Side-chain swaps in a nanobody directed at desulfoferrodoxin

The target is desulfoferrodoxin: MPNQYEIYKCIHCGNIVEVLHAGGGDLVCCGEPMKLMKEGTSDGAKEKHVPVIEKTANGYKVTVGSVAHPMEEKHWIEWIELVADGVSYKKFLKPGDAPEAEFCIKADKVVAREYCNLHGHWKAEA

The starting nanobody, numbered sequentially like the target and not by an antibody scheme, is: EVQLQESGGGLVQAGGSLRLSCAASGRTLINAFTGWFRQAPGKEREFVAEIDGRYDVTYYADSVKGRFTISRDNAKNTVYLQMNSLKPEDTAVYYCAAGVLFGEDMDYWGQGTQVTVSS

This is the structural model for those sequences.
């Protein structure tokens, strides 16, 4: 069952969607159920993906990850997201950008998420 | 519906080479990760090699780096595993698989092909 903020991907066409409203039905693309891109929360032996959240004077800075992730034509962070107080903020990135985003918000609790084109979806909380 | 068919397995002497093929039928998997896993008798299935369908970025298990090469031919909807410098410990059933990420949650699996490396 889809839940709000979940990211789904079609294995065939590669479309990625975010659930805005949980209606209880299955998500289907290209004639098959879409795959939930479940957030990883701890890093393995490969590139570091778990977002690092730093509180700043004007909000938060999110960096991917504890060691800067590659931002190359075939391998990059597609976006960084901050979710706080019922609001979702996204910064979409391109190869060559720094793997980071700044968000000017005043919130006590935040969730950061990021999506790597090869390694999927990752999150951290602060 | 997608079906994966492996071929190219067999018996080979240590130090020899084999090339495995994984042909996909039905829909193309150009946007999927496709790869190879293997299972020796009495052991858990383990990752061998993987290739991204759109960018051809490759990953290998440490035990096969430098000896195995994964590649794909999108026109034939086929993924290949070139296995060189084979060792008896490479003996296993080799499975082709495809999914949105490599690893345990692959969506499609082949039936497997036996590779036996004699010393």
């Amino acid at each position: 069952m889809p839940n709000q903020y979940e990211i789904y991907k079609c294995i065939h066409c590669g479309n990625i969607v975010e659930v805005l409203h949980a209606g209880g039905g299955d998500l289907v693309c290209c004639g098959e159920p879409m795959k939930l891109m479940k957030e990883g929360t701890s890093d393995g032996a490969k590139e570091k993906h778990v977002p690092v959240i730093e509180k700043t004077a004007n909000g938060y800075k999110v960096t991917v990850g504890s060691v800067a992730h590659p931002m190359e034509e075939k391998h990059w962070i597609e976006w960084i997201e901050l979710v706080a107080d019922g609001v979702s903020y996204k910064k979409f990135l391109k190869p060559g950008d720094a793997p980071e985003a700044e968000f000017c918000i005043k919130a006590d609790k935040v969730v950061a998420r990021e999506y790597c084109n090869l390694h999927g979806h990752w999150k951290a909380e602060a | 519906e997608v079906q994966l068919q492996e071929s190219g397995g067999g018996l080979v002497q240590a130090g020899g080479s084999l090339r495995l093929s994984c042909a996909a039928s039905g829909r193309t998997l150009i946007n999927a990760f496709t790869g190879w896993f293997r299972q020796a008798p009495g052991k858990e299935r383990e990752f061998v090699a993987e290739i991204d369908g759109r960018y051809d970025v490759t990953y290998y298990a440490d035990s096969v780096k430098g000896r195995f090469t994964i590649s794909r031919d999108n026109a034939k909807n086929t993924v290949y595993l070139q296995m060189n410098s084979l060792k008896p410990e490479d003996t296993a059933v080799y499975y082709c698989a495809a999914g949105v990420l490599f690893g345990e949650d692959m969506d499609y699996w082949g039936q497997g092909t036996q590779v036996t490396v004699s010393s």

All structures and binding outcomes described here are computed predictions, not measurements.

The first candidate carries N31I in CDR1 and D52L in CDR2, and its predicted binding falls far below that of the starting design, which remains the baseline, or best design so far. Binder N31 hydrogen-bonds to the backbone of target H12 and C13, while binder D52 rests against target L118. Isoleucine cannot make side-chain hydrogen bonds, a plausible cost, but the variant has no reliable modelled placement and either swap could be responsible.

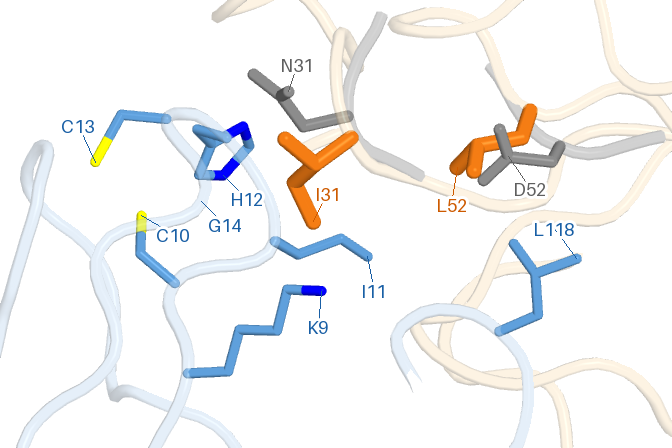
N31I and D52L near target H12, C13 and L118, with old side chains in gray, new ones in orange and target residues in blue. Only one of the repeated predictions is pictured each time, with dashes for its possible hydrogen bonds; the description keeps to bonds found in a majority of the models.

In the variant with R54H in CDR2 and D105E and D107T in CDR3, predicted recognition of the target is far poorer. Binder R54 and D105 only graze the target, whereas D107 forms a salt bridge with target K35. Neutral threonine cannot keep that charge pairing, which may explain the loss, although no dependable complex emerges to confirm it.

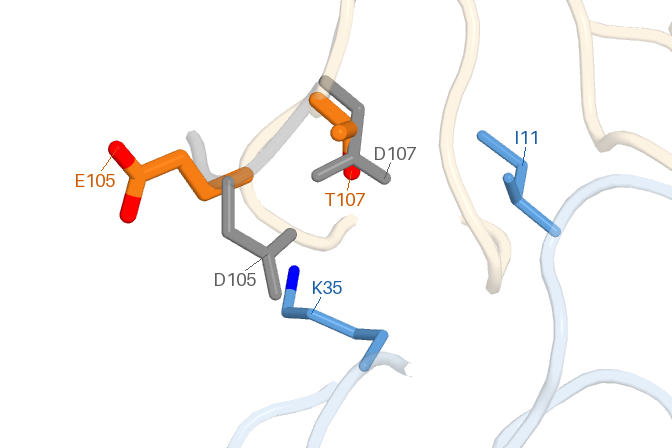
D107T and D105E beside target I11 and K35.

The candidate pairing L29P in CDR1 with F102W in CDR3 is predicted to be a severely impaired binder. In the baseline, L29 has no lasting contact and F102 just brushes target H119, so the old contacts explain little, and the new arrangement is uncertain. Proline might distort its loop, or tryptophan might be too bulky.

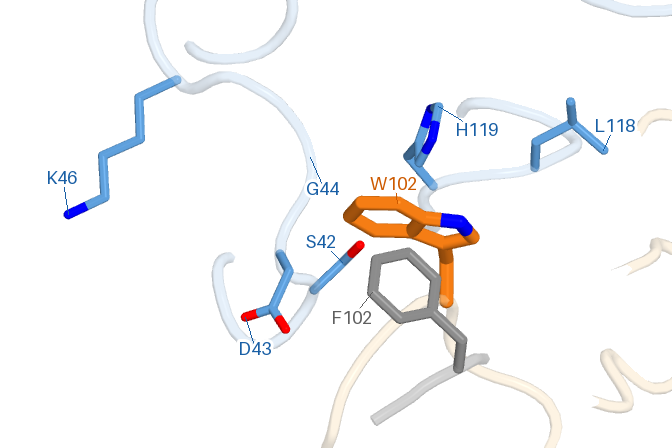
F102W with target K46, L118 and H119.

In the modelled complex, the R54K, L101T and F102M variant binds more favorably than the baseline, and all three swaps are carried forward. Binder M102 lies against target L118 and shares a backbone-to-backbone hydrogen bond with it, where phenylalanine only skimmed target H119. The smaller T101 keeps leucine's contact with target H119 but gives up M37 and G120, and binder K54 has no steady partner. Elsewhere, the backbones of binder T28 and V100 gain hydrogen bonds to target H12 and K9, respectively, while binder Y59 loses its bond to target H119. Flexible methionine may let CDR3 settle closer, though no swap is tested alone.

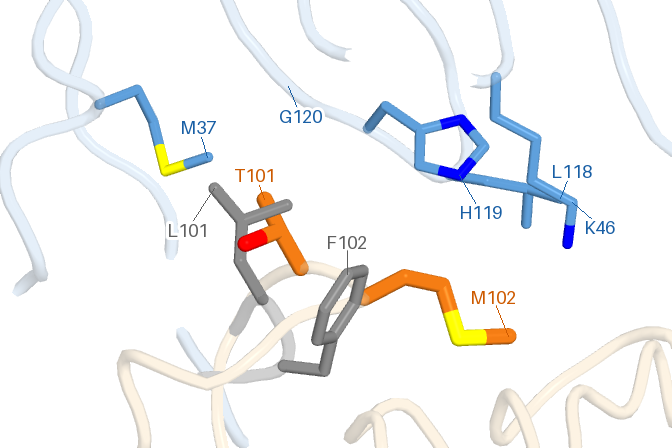
L101T and F102M among target M37, L118, H119 and G120.

After R27L in CDR1 and D52I in CDR2, binding is expected to be greatly reduced. Binder R27 lies along target H12 and C30 and hydrogen-bonds to the C30 backbone, while binder D52 meets target L118. Both swaps replace a charged group with hydrocarbon, but the variant cannot be placed with confidence, and their effects cannot be separated.

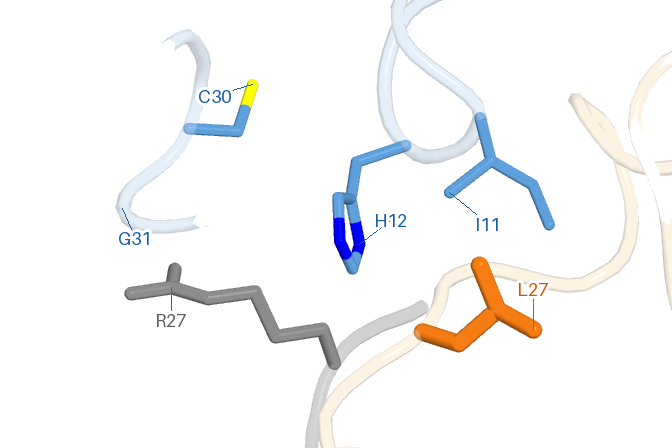
R27L near target I11, H12 and C30.

According to the structural model, I30S in CDR1 with Y55E in CDR2 sharply decreases binding. Binder position 30 has no steady contact before or after. Binder Y55 rests on target K74 and W76, whereas glutamate keeps K74, adding a hydrogen bond from its own backbone, but loses W76. An aromatic ring probably suits this tryptophan and the lysine's hydrocarbon stem better than a carboxylate does.

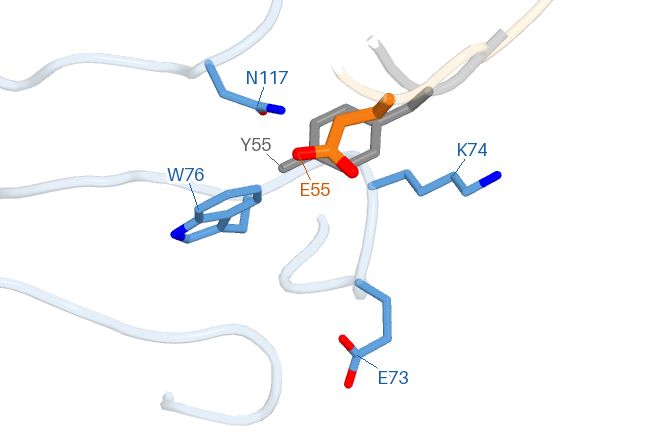
Y55E beside target K74 and W76.

The mutant combining R27S with the CDR3 swaps G99D and V100Y has greatly diminished predicted binding. Serine is probably too short to reach target C30 as arginine does, and aspartate puts a charge where binder G99 skirts the hydrophobic target I11. Tyrosine enlarges a side chain that sits against target I11, K35 and M37. Without a trustworthy structure, the loss cannot be assigned to any one swap.

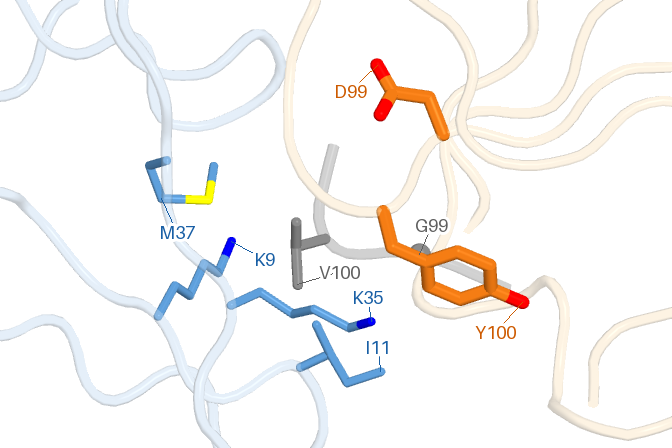
V100Y and G99D with target K9, I11, K35 and M37.

In the F33W, Y55F and G99P variant, which alters all three CDRs, modelled recognition is far poorer. Binder F33 touches target L118, where tryptophan may be too large, and proline may deny CDR3 a conformation that glycine allows. Y55F keeps the ring that meets target K74 and W76 and seems the mildest change. These remain inferences, since no clear binding arrangement emerges.

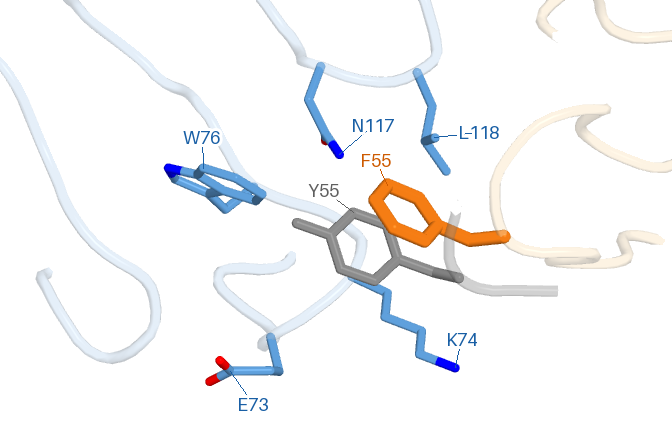
Y55F near target K74, W76 and N117.

The candidate with D56G in CDR2 and V100Y in CDR3 is predicted to be an improved binder, and it becomes the baseline. Binder Y100 keeps valine's contacts with target I11, K35 and M37 and its backbone hydrogen bond to target K9, and now also leans against K9. Binder position 56 has no steady contact in either form. The broader ring is therefore the likelier contributor, although glycine could help indirectly. Tyrosine is evidently tolerated here, which suggests that its earlier partners, R27S and G99D, account for that candidate's loss.

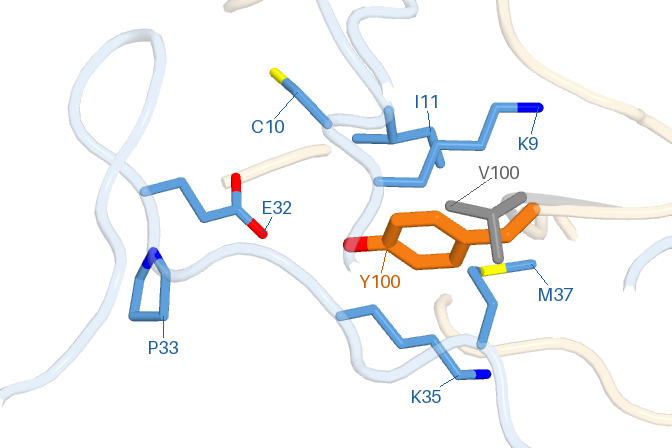
V100Y among target K9, I11, K35 and M37.

In the computed complex, the R27W and Y100N variant binds less favorably than the baseline. Binder W27 leaves target H12 and C30 for I11. Binder N100 retains target K35 and M37 but loses K9 and I11, probably because a small polar side chain covers this surface poorly. New contacts elsewhere, including a salt bridge from binder E50 to target K46, do not make up the difference.

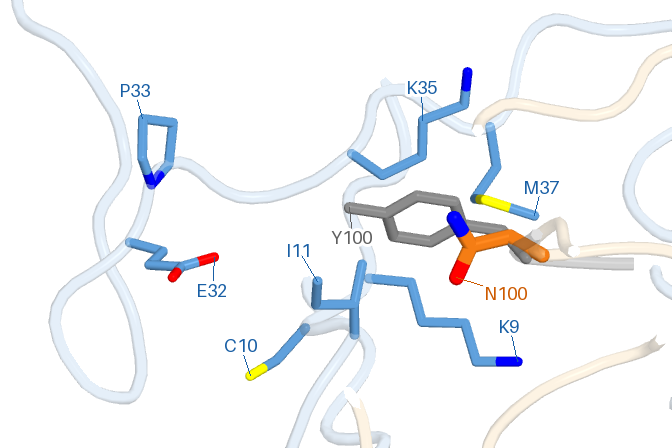
Y100N with target K9, I11, K35 and M37.

After T28L and I30S in CDR1 and E104G in CDR3, expected binding is about unchanged, and the baseline stands. Binder T28 only grazes target H12, whereas leucine makes a hydrophobic contact with target I11. Binder R27 meanwhile loses its contact with target H12 and its hydrogen bond to C30, so gain and loss may cancel. Binder positions 30 and 104 have no lasting contacts in either design.

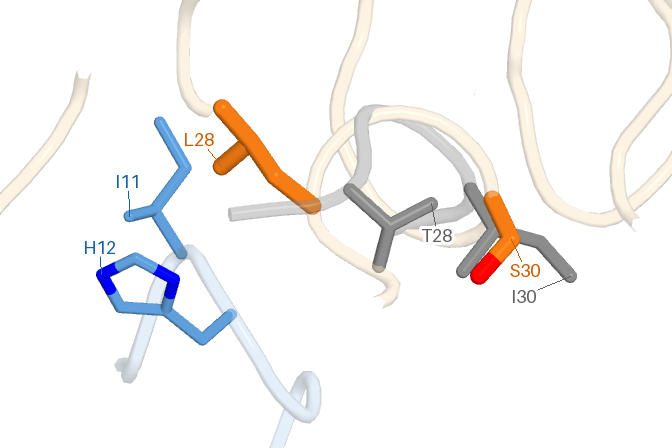
T28L and I30S near target I11 and H12.

The model predicts that R27L with Y55D greatly decreases binding. Leucine lacks the group with which binder R27 bonds to the backbone of target C30, and aspartate offers no ring to target K74 and W76. The new complex is too uncertain to interpret, but the result echoes the earlier candidates containing R27L or Y55E.

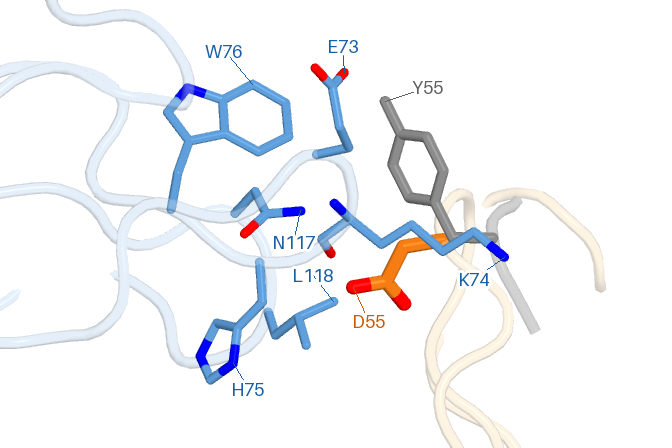
Y55D near target K74 and W76, with the variant laid onto the earlier design's pose.

The mutant with T28L and F33V, both in CDR1, has roughly preserved predicted binding and is not carried forward. Here leucine, like threonine, only brushes target H12. Valine gives up the contact of binder F33 with target L118, while binder Y55 gains target N117 and binder Y100 loses its backbone hydrogen bond to target K9. The ring at position 33 thus appears dispensable in this setting.

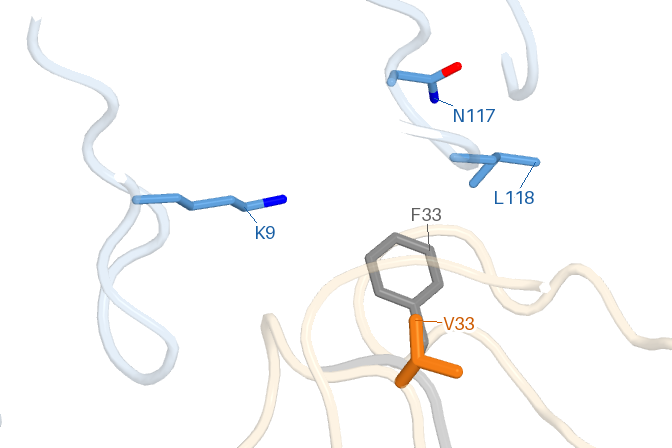
F33V with target K9, N117 and L118.

In the T28Q and Y100L variant, predicted recognition is far poorer. Binder Q28 remains at the edge of target H12, and L100 still touches target K9, I11, K35 and M37, though without the backbone hydrogen bond to K9. The previous candidate loses that bond with little effect, so the contacts do not explain so large a drop. Leucine may fit less well than a flat ring, but glutamine could also contribute.

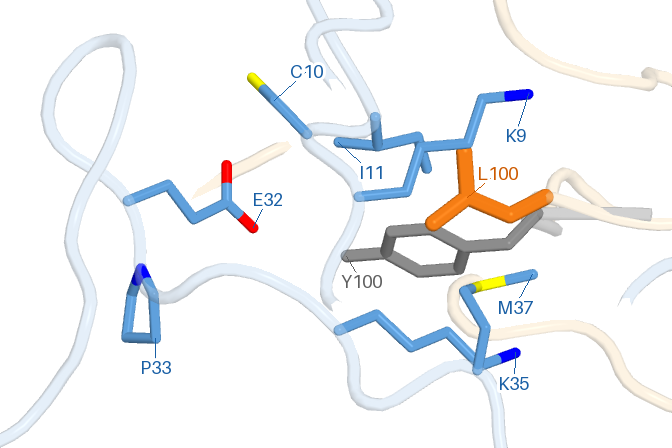
Y100L among target K9, I11, K35 and M37.

The candidate combining R27Y with the CDR2 swaps Y55F and Y59F is predicted to be an impaired binder. The phenylalanines keep the tyrosines' partners, target K74 and W76 for F55 and target H119 for F59. Binder Y27, however, trades target H12 and C30 for I11, and binder E1 and Y108 lose their hydrogen bonds to target E32. These polar losses may matter more than the missing CDR2 hydroxyls.

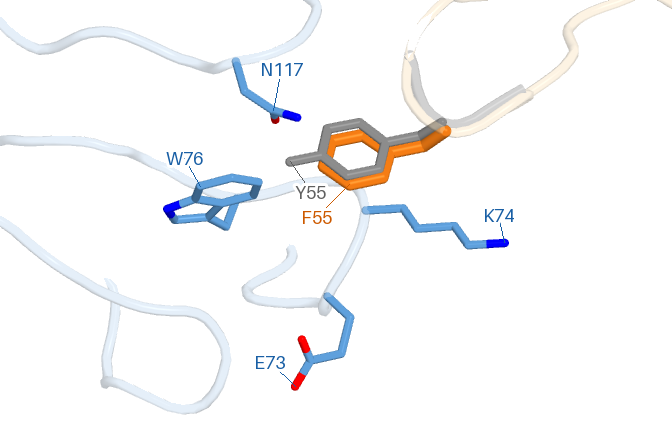
Y55F beside target K74, W76 and N117.

In the modelled complex, the T28L, I30S and F33V variant binds more favorably than the baseline and replaces it. Binder L28 settles on target I11, S30 lightly touches target H12, and V33 has no steady contact. Binder N31 gains a hydrogen bond to the backbone of target I11 and loses that to H12, while binder R27 gives up its H12 contact and its bond to target C30. Only I30S separates this candidate from the neutral T28L and F33V pair, yet it brings no evident gain in other combinations. The swaps may therefore act together to reseat CDR1.

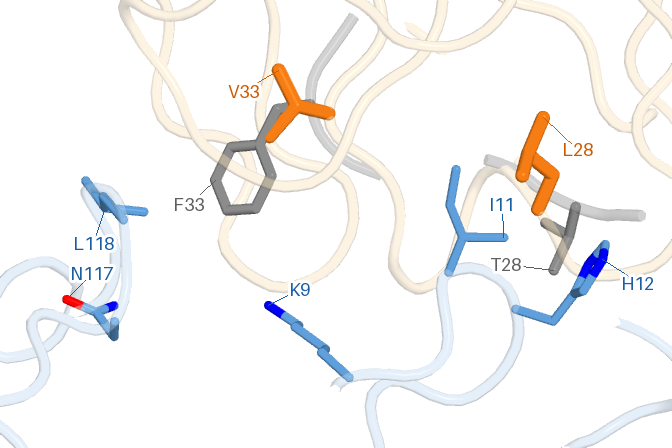
T28L and F33V with target I11, H12 and L118.

After N31L and A32V in CDR1 and Y55A in CDR2, binding is expected to be greatly reduced. Leucine loses the hydrogen bonds of binder N31 to the backbone of target C10 and I11, and valine loses the contact of binder A32 with I11. Binder A55 scarcely reaches the target, where tyrosine covered K74, W76 and N117. The nanobody shifts and forms new salt bridges, but these apparently cannot replace the lost fit.

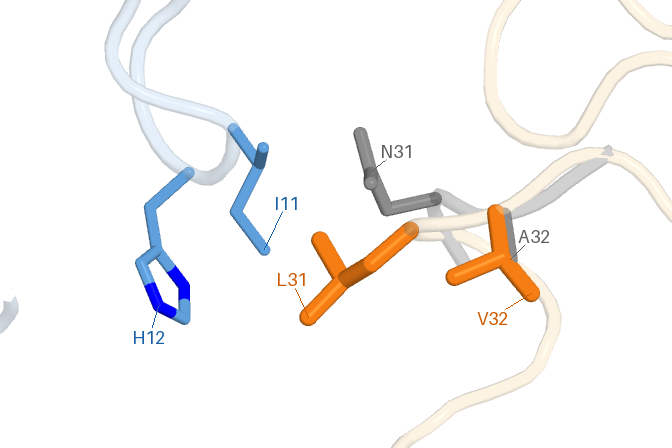
N31L and A32V near target I11 and H12, with the old binder laid onto the new pose.

According to the structural model, S30Q, A32E and Y55S together sharply decrease binding. Binder Q30 has no lasting contact, E32 sets a charged side chain against the hydrophobic target I11, and S55 loses target W76 and N117 and only grazes K74. Hydrogen bonds from binder N31 to target I11 and from binder Y108 to target E32 also disappear. Both the added charge and the missing ring are plausible causes.

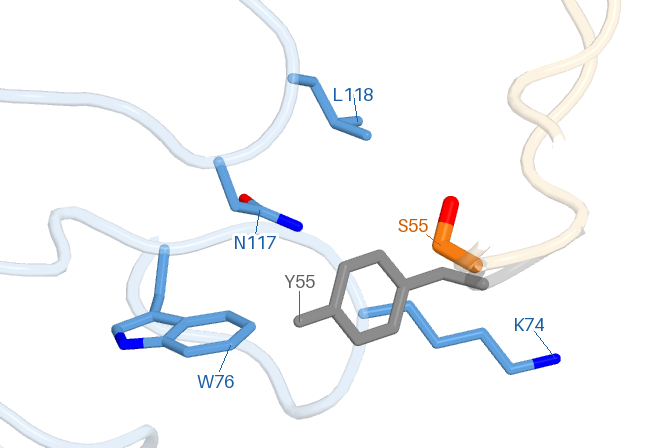
Y55S with target K74, W76, N117 and L118.

The best design overall carries T28L, I30S, F33V, R54K, D56G, V100Y, L101T and F102M. It is predicted to bind far better than the starting nanobody, and its interface is modelled with confidence.

Its sequence is: EVQLQESGGGLVQAGGSLRLSCAASGRLLSNAVTGWFRQAPGKEREFVAEIDGKYGVTYYADSVKGRFTISRDNAKNTVYLQMNSLKPEDTAVYYCAAGYTMGEDMDYWGQGTQVTVSS

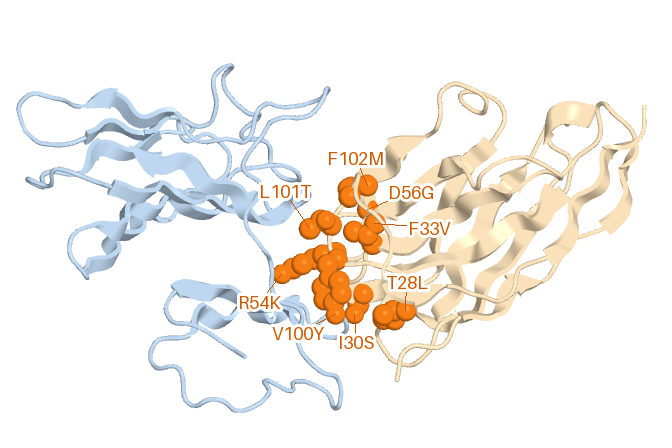
The whole final complex, with the target in pale blue, the binder in pale orange and side chains that differ from the start as orange spheres.

The predictions favor a binder with aromatic rings at positions 55 and 100, where Y55 covers target K74, W76 and N117 and Y100 spans target K9, I11, K35 and M37. Target I11 is further surrounded by binder L28, the small A32 and Y108. Target L118 is met by binder D52, V57 and the flexible M102, with T101 alongside on target H119. The favored polar anchors are binder N31 on the backbone of target C10 and I11, an acidic D107 opposite target K35, and a hydrogen bond from binder Y108 to target E32.

The predictions disfavor candidates with small or acidic residues at binder position 55, asparagine or leucine at 100, hydrophobic residues at 31 or 52, larger residues at 32, or a replacement for G99 or D107. Every candidate that replaces R27 also fares worse, although its original contacts are absent from the best design. Because the swaps all come in combinations, these preferences are inferences, best supported where they recur, as with the ring at position 55.